The target was a BEN domain-containing protein from ray-finned fish (Actinopteri). Its site was a largely helical surface, rich in arginine and lysine and bordered by loops, and the binder was a minibinder of 76 residues.

Target sequence: MVEVYKGSNVYSEGMVWKAAIQANSATAMARTLLLGVFDMDTLLRSNLRGGKSKRANYADQKEGLDPLKLDAIYSATMKKFPNAKRGQIGVGINSKLSEIRFRYRKAKREKGCDIFC

Starting binder sequence: MEELKETLDELKTAYDGATGKTYDIQDEVDDYKENGTGLELAAKLEKVLAVLKNIKATLKALIKEYEERIAEAKAQ

Co-folded model of the target and the binder:
Amino acid sequence: MVEVYKGSNVYSEGMVWKAAIQANSATAMARTLLLGVFDMDTLLRSNLRGGKSKRANYADQKEGLDPLKLDAIYSATMKKFPNAKRGQIGVGINSKLSEIRFRYRKAKREKGCDIFC
Amino acid sequence: MEELKETLDELKTAYDGATGKTYDIQDEVDDYKENGTGLELAAKLEKVLAVLKNIKATLKALIKEYEERIAEAKAQ
């Protein structure tokens, strides 16, 4: 476990942190950190609530995730990419949440149609 | 140099945003098809997905071009 921003008390899984610091852009780093800071159940719950609200902007995504953890992701990303704006990072986070929700629902449809389990 | 890097960041952000919209719209289309309701809207949304895919391809080409221009400027 690695603290993503000094003093934040927000930690990332170590393999995910290593990939995040190798990112070539602020949005790529933030998308990667999202996977290391939040567990998958948390990310899926937020996507499910966001989908019901039908608000398609990054402000709604911030309300669905722990703001302290989000702030640590923003701070760590902006430290490596000082030219990056908070809005640009938010677009990357929101896009990753959309990807996670889509992949989960697609996999569930394919399995749910096949067998009862 | 800084202007090139700023434009590159904006292009990458636009690409990421288009990617997120693509996933959201594809998810909605798949849901309509599974439920059997709103199929006419689903067909229209599939046309929007095709436009988004073309936009993403253009953005990806521009991102590559700006990365090359930045690399060339650094080699001076």

All structures and binding outcomes described here were computed, and none was measured.

The starting binder met the site with its first helix. Its Thr13 rested against target Gln88 and Val91, Asp16 made polar contacts with target Thr27, Arg31 and Ser95, and Gly20 shared a backbone hydrogen bond with that serine. Further along, binder Tyr23 and Gln26 lay against target Phe102, while Asp24, Asp27, Asp30, Asp31 and Glu34 formed an acidic strip facing target Arg101, Arg105 and Arg109. Each mutant was compared with the parent sequence, meaning the best design at that point.

The E6D+K21I mutant was predicted to bind more weakly than the parent sequence. Binder Glu6 had grazed target Lys85, a contact the shorter aspartate did not keep, and position 21 had no lasting partner as either lysine or isoleucine. Such marginal contacts did little to explain the loss.

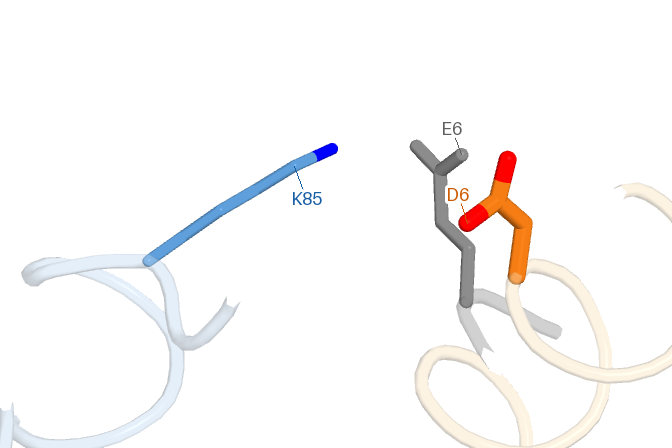
The E6D edit beside target Lys85, with the old side chain in gray, the new one in orange and the target in blue. Throughout, dashed lines are the polar contacts of just the one model drawn; the description keeps to bonds found in a majority of the models.

Y23L was a step back from the parent sequence in predicted binding. Binder Tyr23 had spanned target Ser98, Glu99 and Phe102, whereas leucine reached only the latter two, and the backbone hydrogen bond between binder Gly20 and target Ser95 disappeared. A flat aromatic ring probably covered this patch better than a smaller, branched side chain.

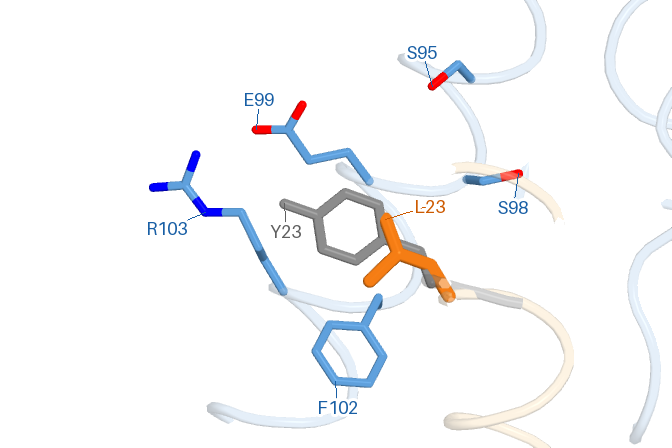
The Y23L edit with target Ser95, Ser98, Glu99 and Phe102.

Carrying D16Y+Q26W, the modelled complex appeared far less stable than that of the parent sequence. The binder could not be placed reliably, so its new contacts were unknown. Tyrosine removed the charge that had paired with target Arg31, and tryptophan added bulk where glutamine had met target Phe102; either could have been responsible.

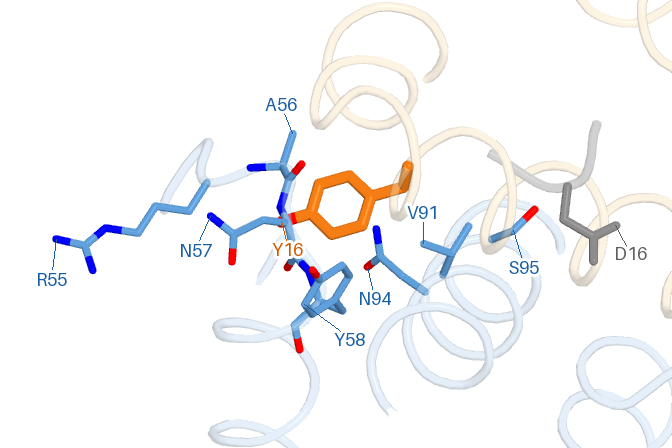
The D16Y edit, overlaid on the parent pose, near target Val91, Asn94 and Ser95.

In this binder, D24L+D27M+E28L sharply reduced predicted binding and left no dependable arrangement of the complex. Binder Asp24 had formed a salt bridge with target Arg101, and Asp27 with target Arg105 and Arg109, while Glu28 had no regular partner. Hydrophobic side chains presumably offered this basic surface little in exchange for the lost carboxylates.

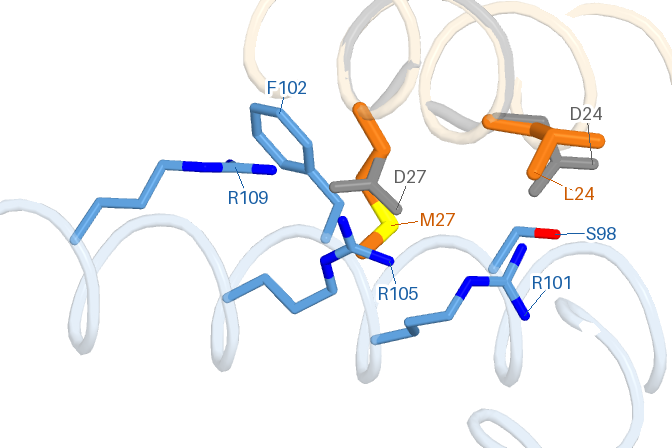
The D24L and D27M edits, overlaid on the parent pose, with target Arg101, Phe102, Arg105 and Arg109.

The D9N+K12H+D30E mutant was predicted to bind more strongly, and it became the parent sequence. Binder His12 settled against target Ser25, which lysine had only brushed, and Asn9 lightly touched target Asn83 and Ala84 as well as Gln88. Glu30 stayed against target Arg109 but without the earlier salt bridge. Elsewhere, binder Glu2 gained a hydrogen bond to target Asn83, and Asp16 packed against target Thr27. A closer fit near the target loops may have helped, although no single edit could be credited.

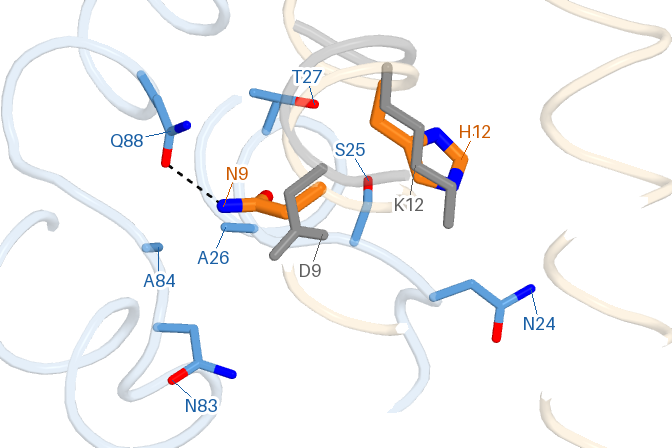
The D9N and K12H edits with target Ser25, Asn83, Ala84 and Gln88.

N9D+D24N+D27T marked a regression from the parent sequence in computed binding. Binder Asn24 hydrogen-bonded to target Ser98 and Arg101 but could not form a salt bridge. Thr27 merely leaned on target Arg105, where aspartate had paired with Arg101, Arg105 and Arg109, and position 9 remained peripheral. Lost charge pairing was the likeliest explanation.

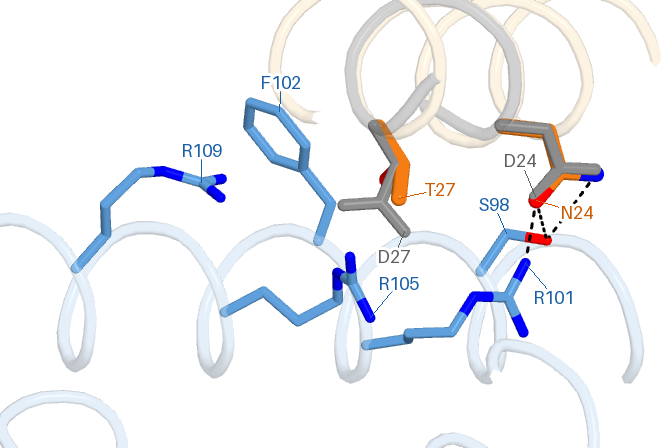
The D24N and D27T edits with target Ser98, Arg101, Arg105 and Arg109.

With T13S+Y23N, the predicted complex looked far less stable than that of the parent sequence, and its geometry was uncertain. Serine lacked a methyl group of binder Thr13, which had lain against target Gln88 and Val91. Asparagine lacked the ring of Tyr23, which had covered target Ser98, Glu99 and Phe102 and, in this parent, hydrogen-bonded to Arg103. Both edits plausibly removed useful packing surface.

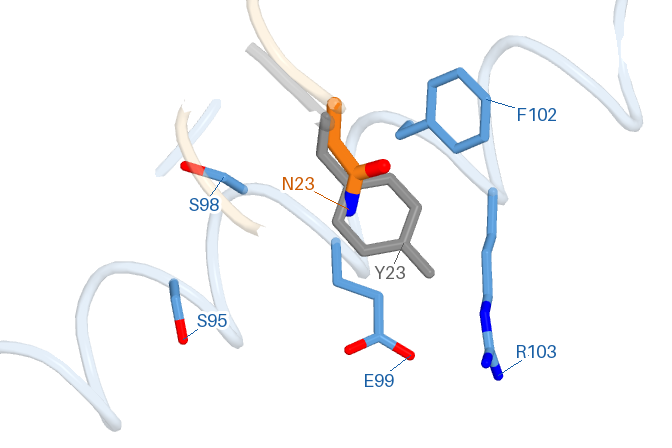
The Y23N edit with target Ser98, Glu99, Phe102 and Arg103.

D16E+Y23F+D24E left predicted binding about the same, so the parent sequence was retained. Binder Glu16 kept the salt bridge to target Arg31 but lost the hydrogen bond to Thr27. Phe23 preserved the ring packing without the bond to target Arg103, and Glu24 held target Ser98 but no longer paired with Arg101. The edits could have been individually neutral or could have offset one another.

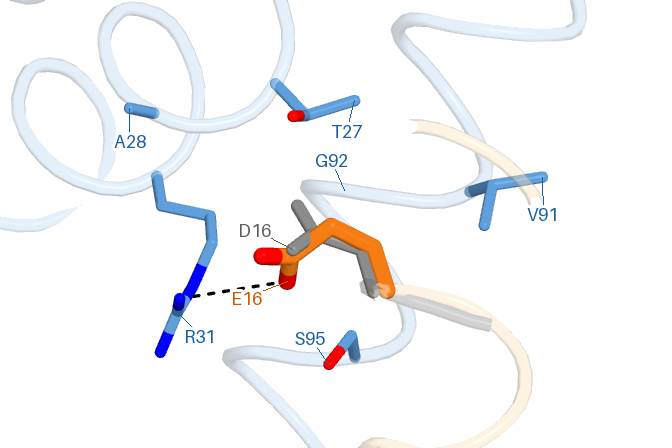
The D16E edit with target Thr27, Arg31, Val91 and Ser95.

The D16E+Y23F mutant was expected to bind more strongly than the parent sequence, and both edits were carried forward. Binder Glu16 now lay against target Thr27, Arg31 and Val91, kept its salt bridge and added a hydrogen bond to Ser95, perhaps through its longer reach. Phe23 covered the same patch as tyrosine. Comparison with the preceding mutant implied that D24E had cancelled the benefit of this pair, although the salt bridge from position 24 to target Arg101 was missing here too.

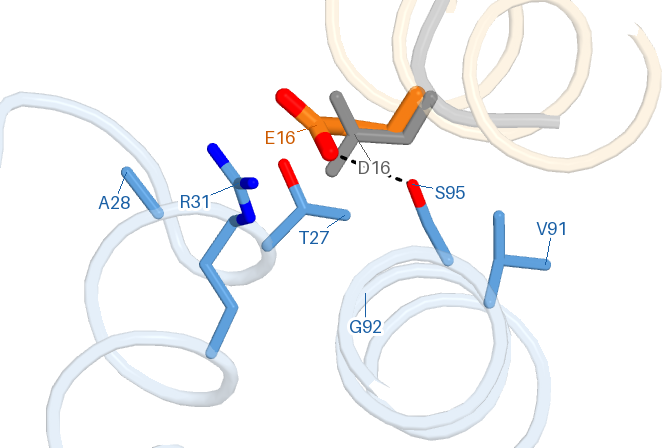
The D16E edit among target Thr27, Ala28, Arg31, Val91 and Ser95.

E30V fell far behind the parent sequence in predicted binding, and no trustworthy placement emerged. Binder Glu30 had rested against target Arg109. Valine is short, uncharged and less suited to a helix, so it may have weakened both the attraction to this basic region and the local structure.

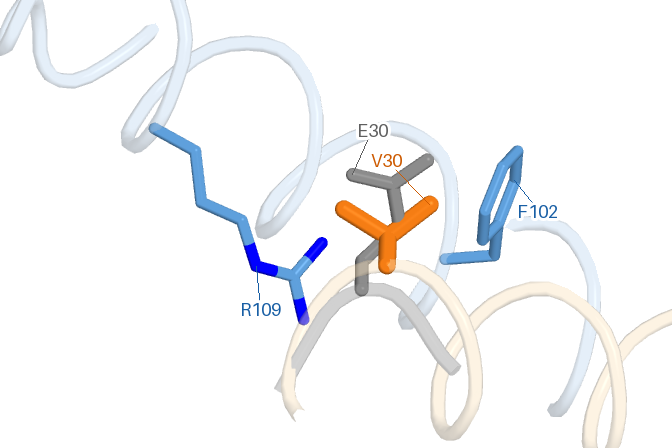
The E30V edit, overlaid on the parent pose, with target Phe102 and Arg109.

Carrying E2K, the modelled complex appeared more stable, and this mutant became the parent sequence. Binder Glu2 had by then only skimmed target Asn83, and lysine made no persistent contact with the target. The contacts therefore did not explain the gain.

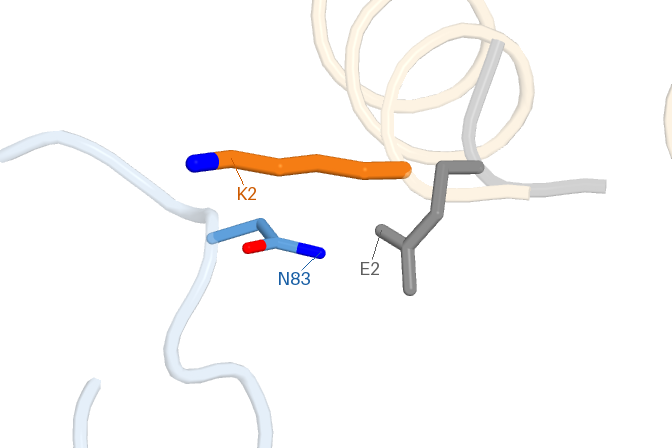
The E2K edit with target Asn83.

E30N+E34I greatly reduced predicted binding, leaving the position of the binder unresolved. In the parent sequence, binder Glu30 formed a salt bridge with target Lys106 and Glu34 with target Arg109, and both lay against that arginine. Neither replacement carried a charge, which again suggested that this end of the helix needed acidic residues.

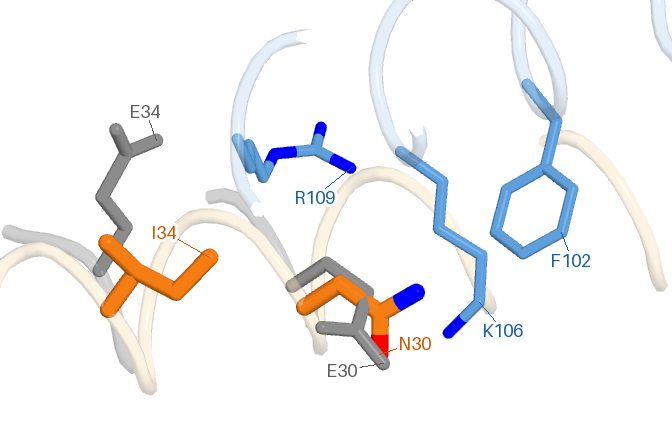
The E30N and E34I edits, overlaid on the parent pose, with target Phe102, Lys106 and Arg109.

The N9L+T13N+Q26D mutant was predicted to bind far more weakly than the parent sequence and could not be positioned with confidence. Leucine had no polar side chain to replace binder Asn9, which had hydrogen-bonded to the backbone of target Asn83. The other edits put a more polar group where Thr13 had met target Val91 and a charge where Gln26 had met target Phe102. Any of these might have contributed.

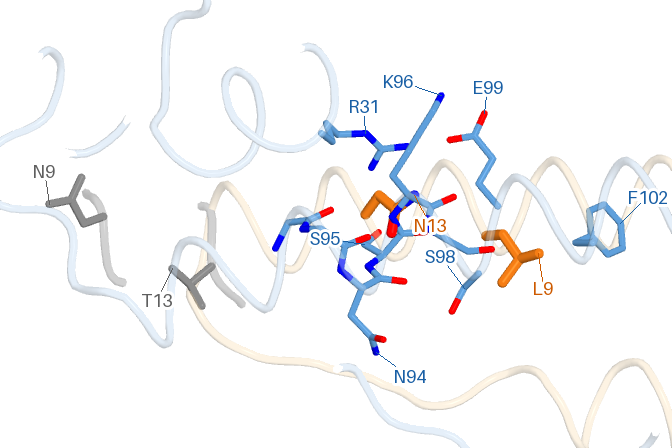
The N9L and T13N edits, overlaid on the parent pose, with target Arg31, Gly92, Ser95 and Glu99.

E10Q+F23Y was a large regression from the parent sequence in computed binding. Binder position 10 still only grazed target Gln88, and tyrosine covered target Ser98, Glu99 and Phe102 just as phenylalanine had. These unchanged contacts offered no explanation, and the loss could not be assigned to either edit.

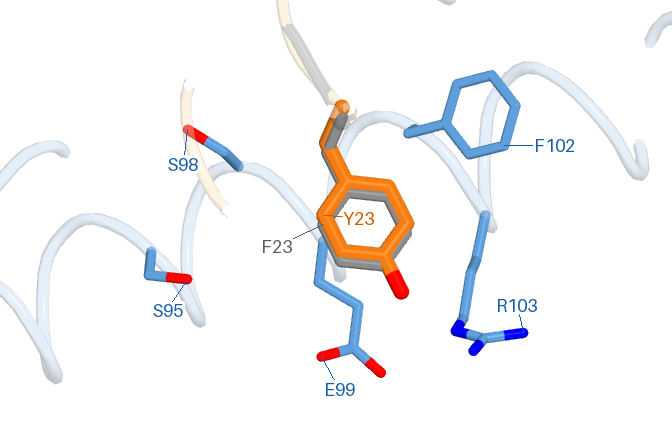
The F23Y edit with target Ser98, Glu99, Phe102 and Arg103.

With D24E alone, the predicted complex looked less stable than that of the parent sequence, in which binder Asp24 again paired with target Arg101. Glutamate kept the hydrogen bond to target Ser98 but lost that salt bridge, and binder Asp27 lost its backbone hydrogen bond with target Arg109. Since the charge was unchanged, side-chain length seemed to matter, in agreement with the earlier mutant containing this edit.

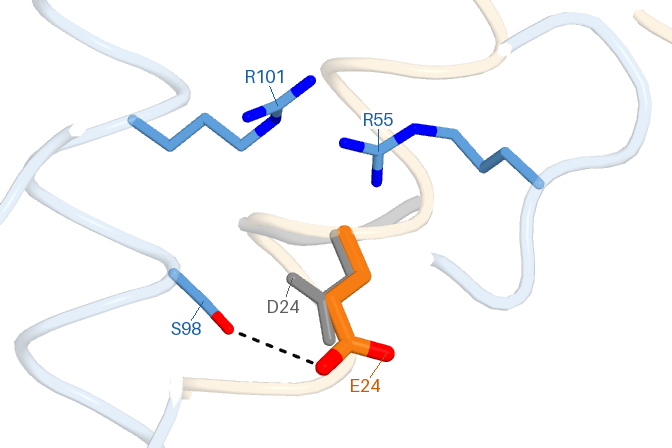
The D24E edit with target Arg55, Ser98 and Arg101.

G20N+F23L+E30Q severely reduced predicted binding relative to the parent sequence and gave no credible pose. Asparagine added a side chain where binder Gly20 had approached target Ser95, leucine removed the ring beside target Phe102, and glutamine neutralised the partner of target Lys106. The latter two echoed earlier losses, but the cost of replacing glycine was not isolated.

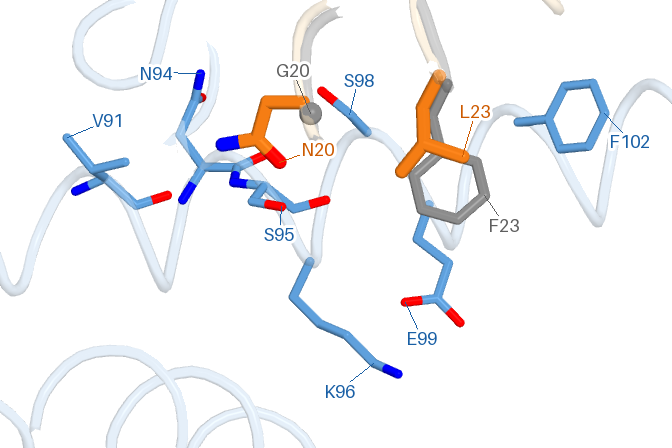
The G20N and F23L edits, overlaid on the parent pose, with target Ser95, Ser98, Glu99 and Phe102.

The Q26L+D31E mutant was expected to bind far more weakly than the parent sequence, and its contacts could not be established. Binder Gln26 had lain against target Phe102, and Asp31 had bridged target Arg105 and Arg109. Leucine might ordinarily suit an aromatic neighbour and glutamate preserved the charge, so at least one position may have been sensitive to side-chain shape.

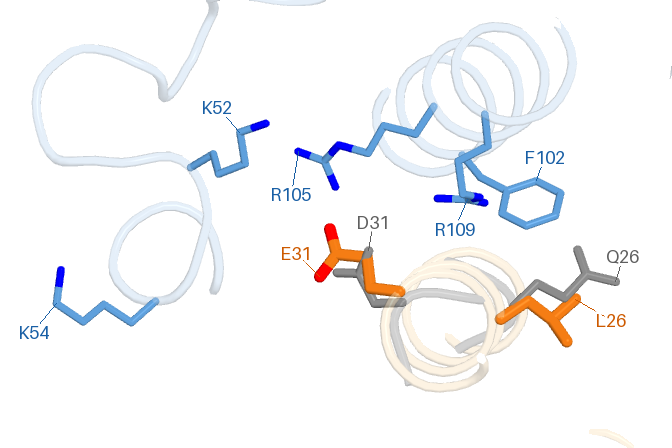
The Q26L and D31E edits with target Lys52, Phe102, Arg105 and Arg109.

The best design overall was E2K+D9N+K12H+D16E+Y23F+D30E. It was predicted to bind far better than the starting binder, and its interface was modelled with confidence.

Final binder sequence: MKELKETLNELHTAYEGATGKTFDIQDEVEDYKENGTGLELAAKLEKVLAVLKNIKATLKALIKEYEERIAEAKAQ

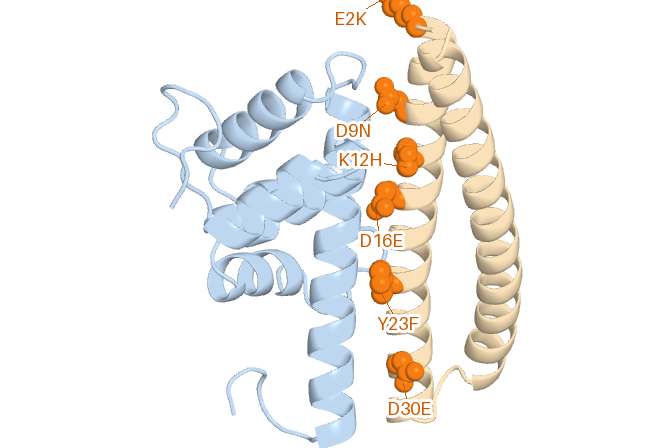
The whole final complex, with the target in pale blue, the binder in pale orange and the side chains that differ from the start as orange spheres.

Taken together, the predictions favored a binder helix with a polar end, an aromatic centre and an acidic end. Near the target loops, binder Asn9 bonded to the backbone of target Asn83, His12 met target Ser25, Thr13 packed against target Gln88 and Val91, and Glu16 paired with target Arg31. Lysine was preferred to glutamate at binder position 2, for no evident reason. In the centre, binder Gly20 sat by target Ser95, while Phe23 and Gln26 lay against target Phe102. Beyond them, binder Asp24, Asp27, Glu30, Asp31 and Glu34 supplied carboxylates for target Arg101, Arg105, Lys106 and Arg109.

Single edits argued against leucine in place of the ring at position 23, the longer glutamate at 24 and valine at 30. Combined edits argued, less specifically, against neutralising the acidic strip, placing an aromatic residue at 16, enlarging Gly20, or replacing Thr13 or Gln26. The modelled target thus preferred negative charge along its basic helix, delivered by side chains of suitable length, next to an aromatic ring on its Phe102.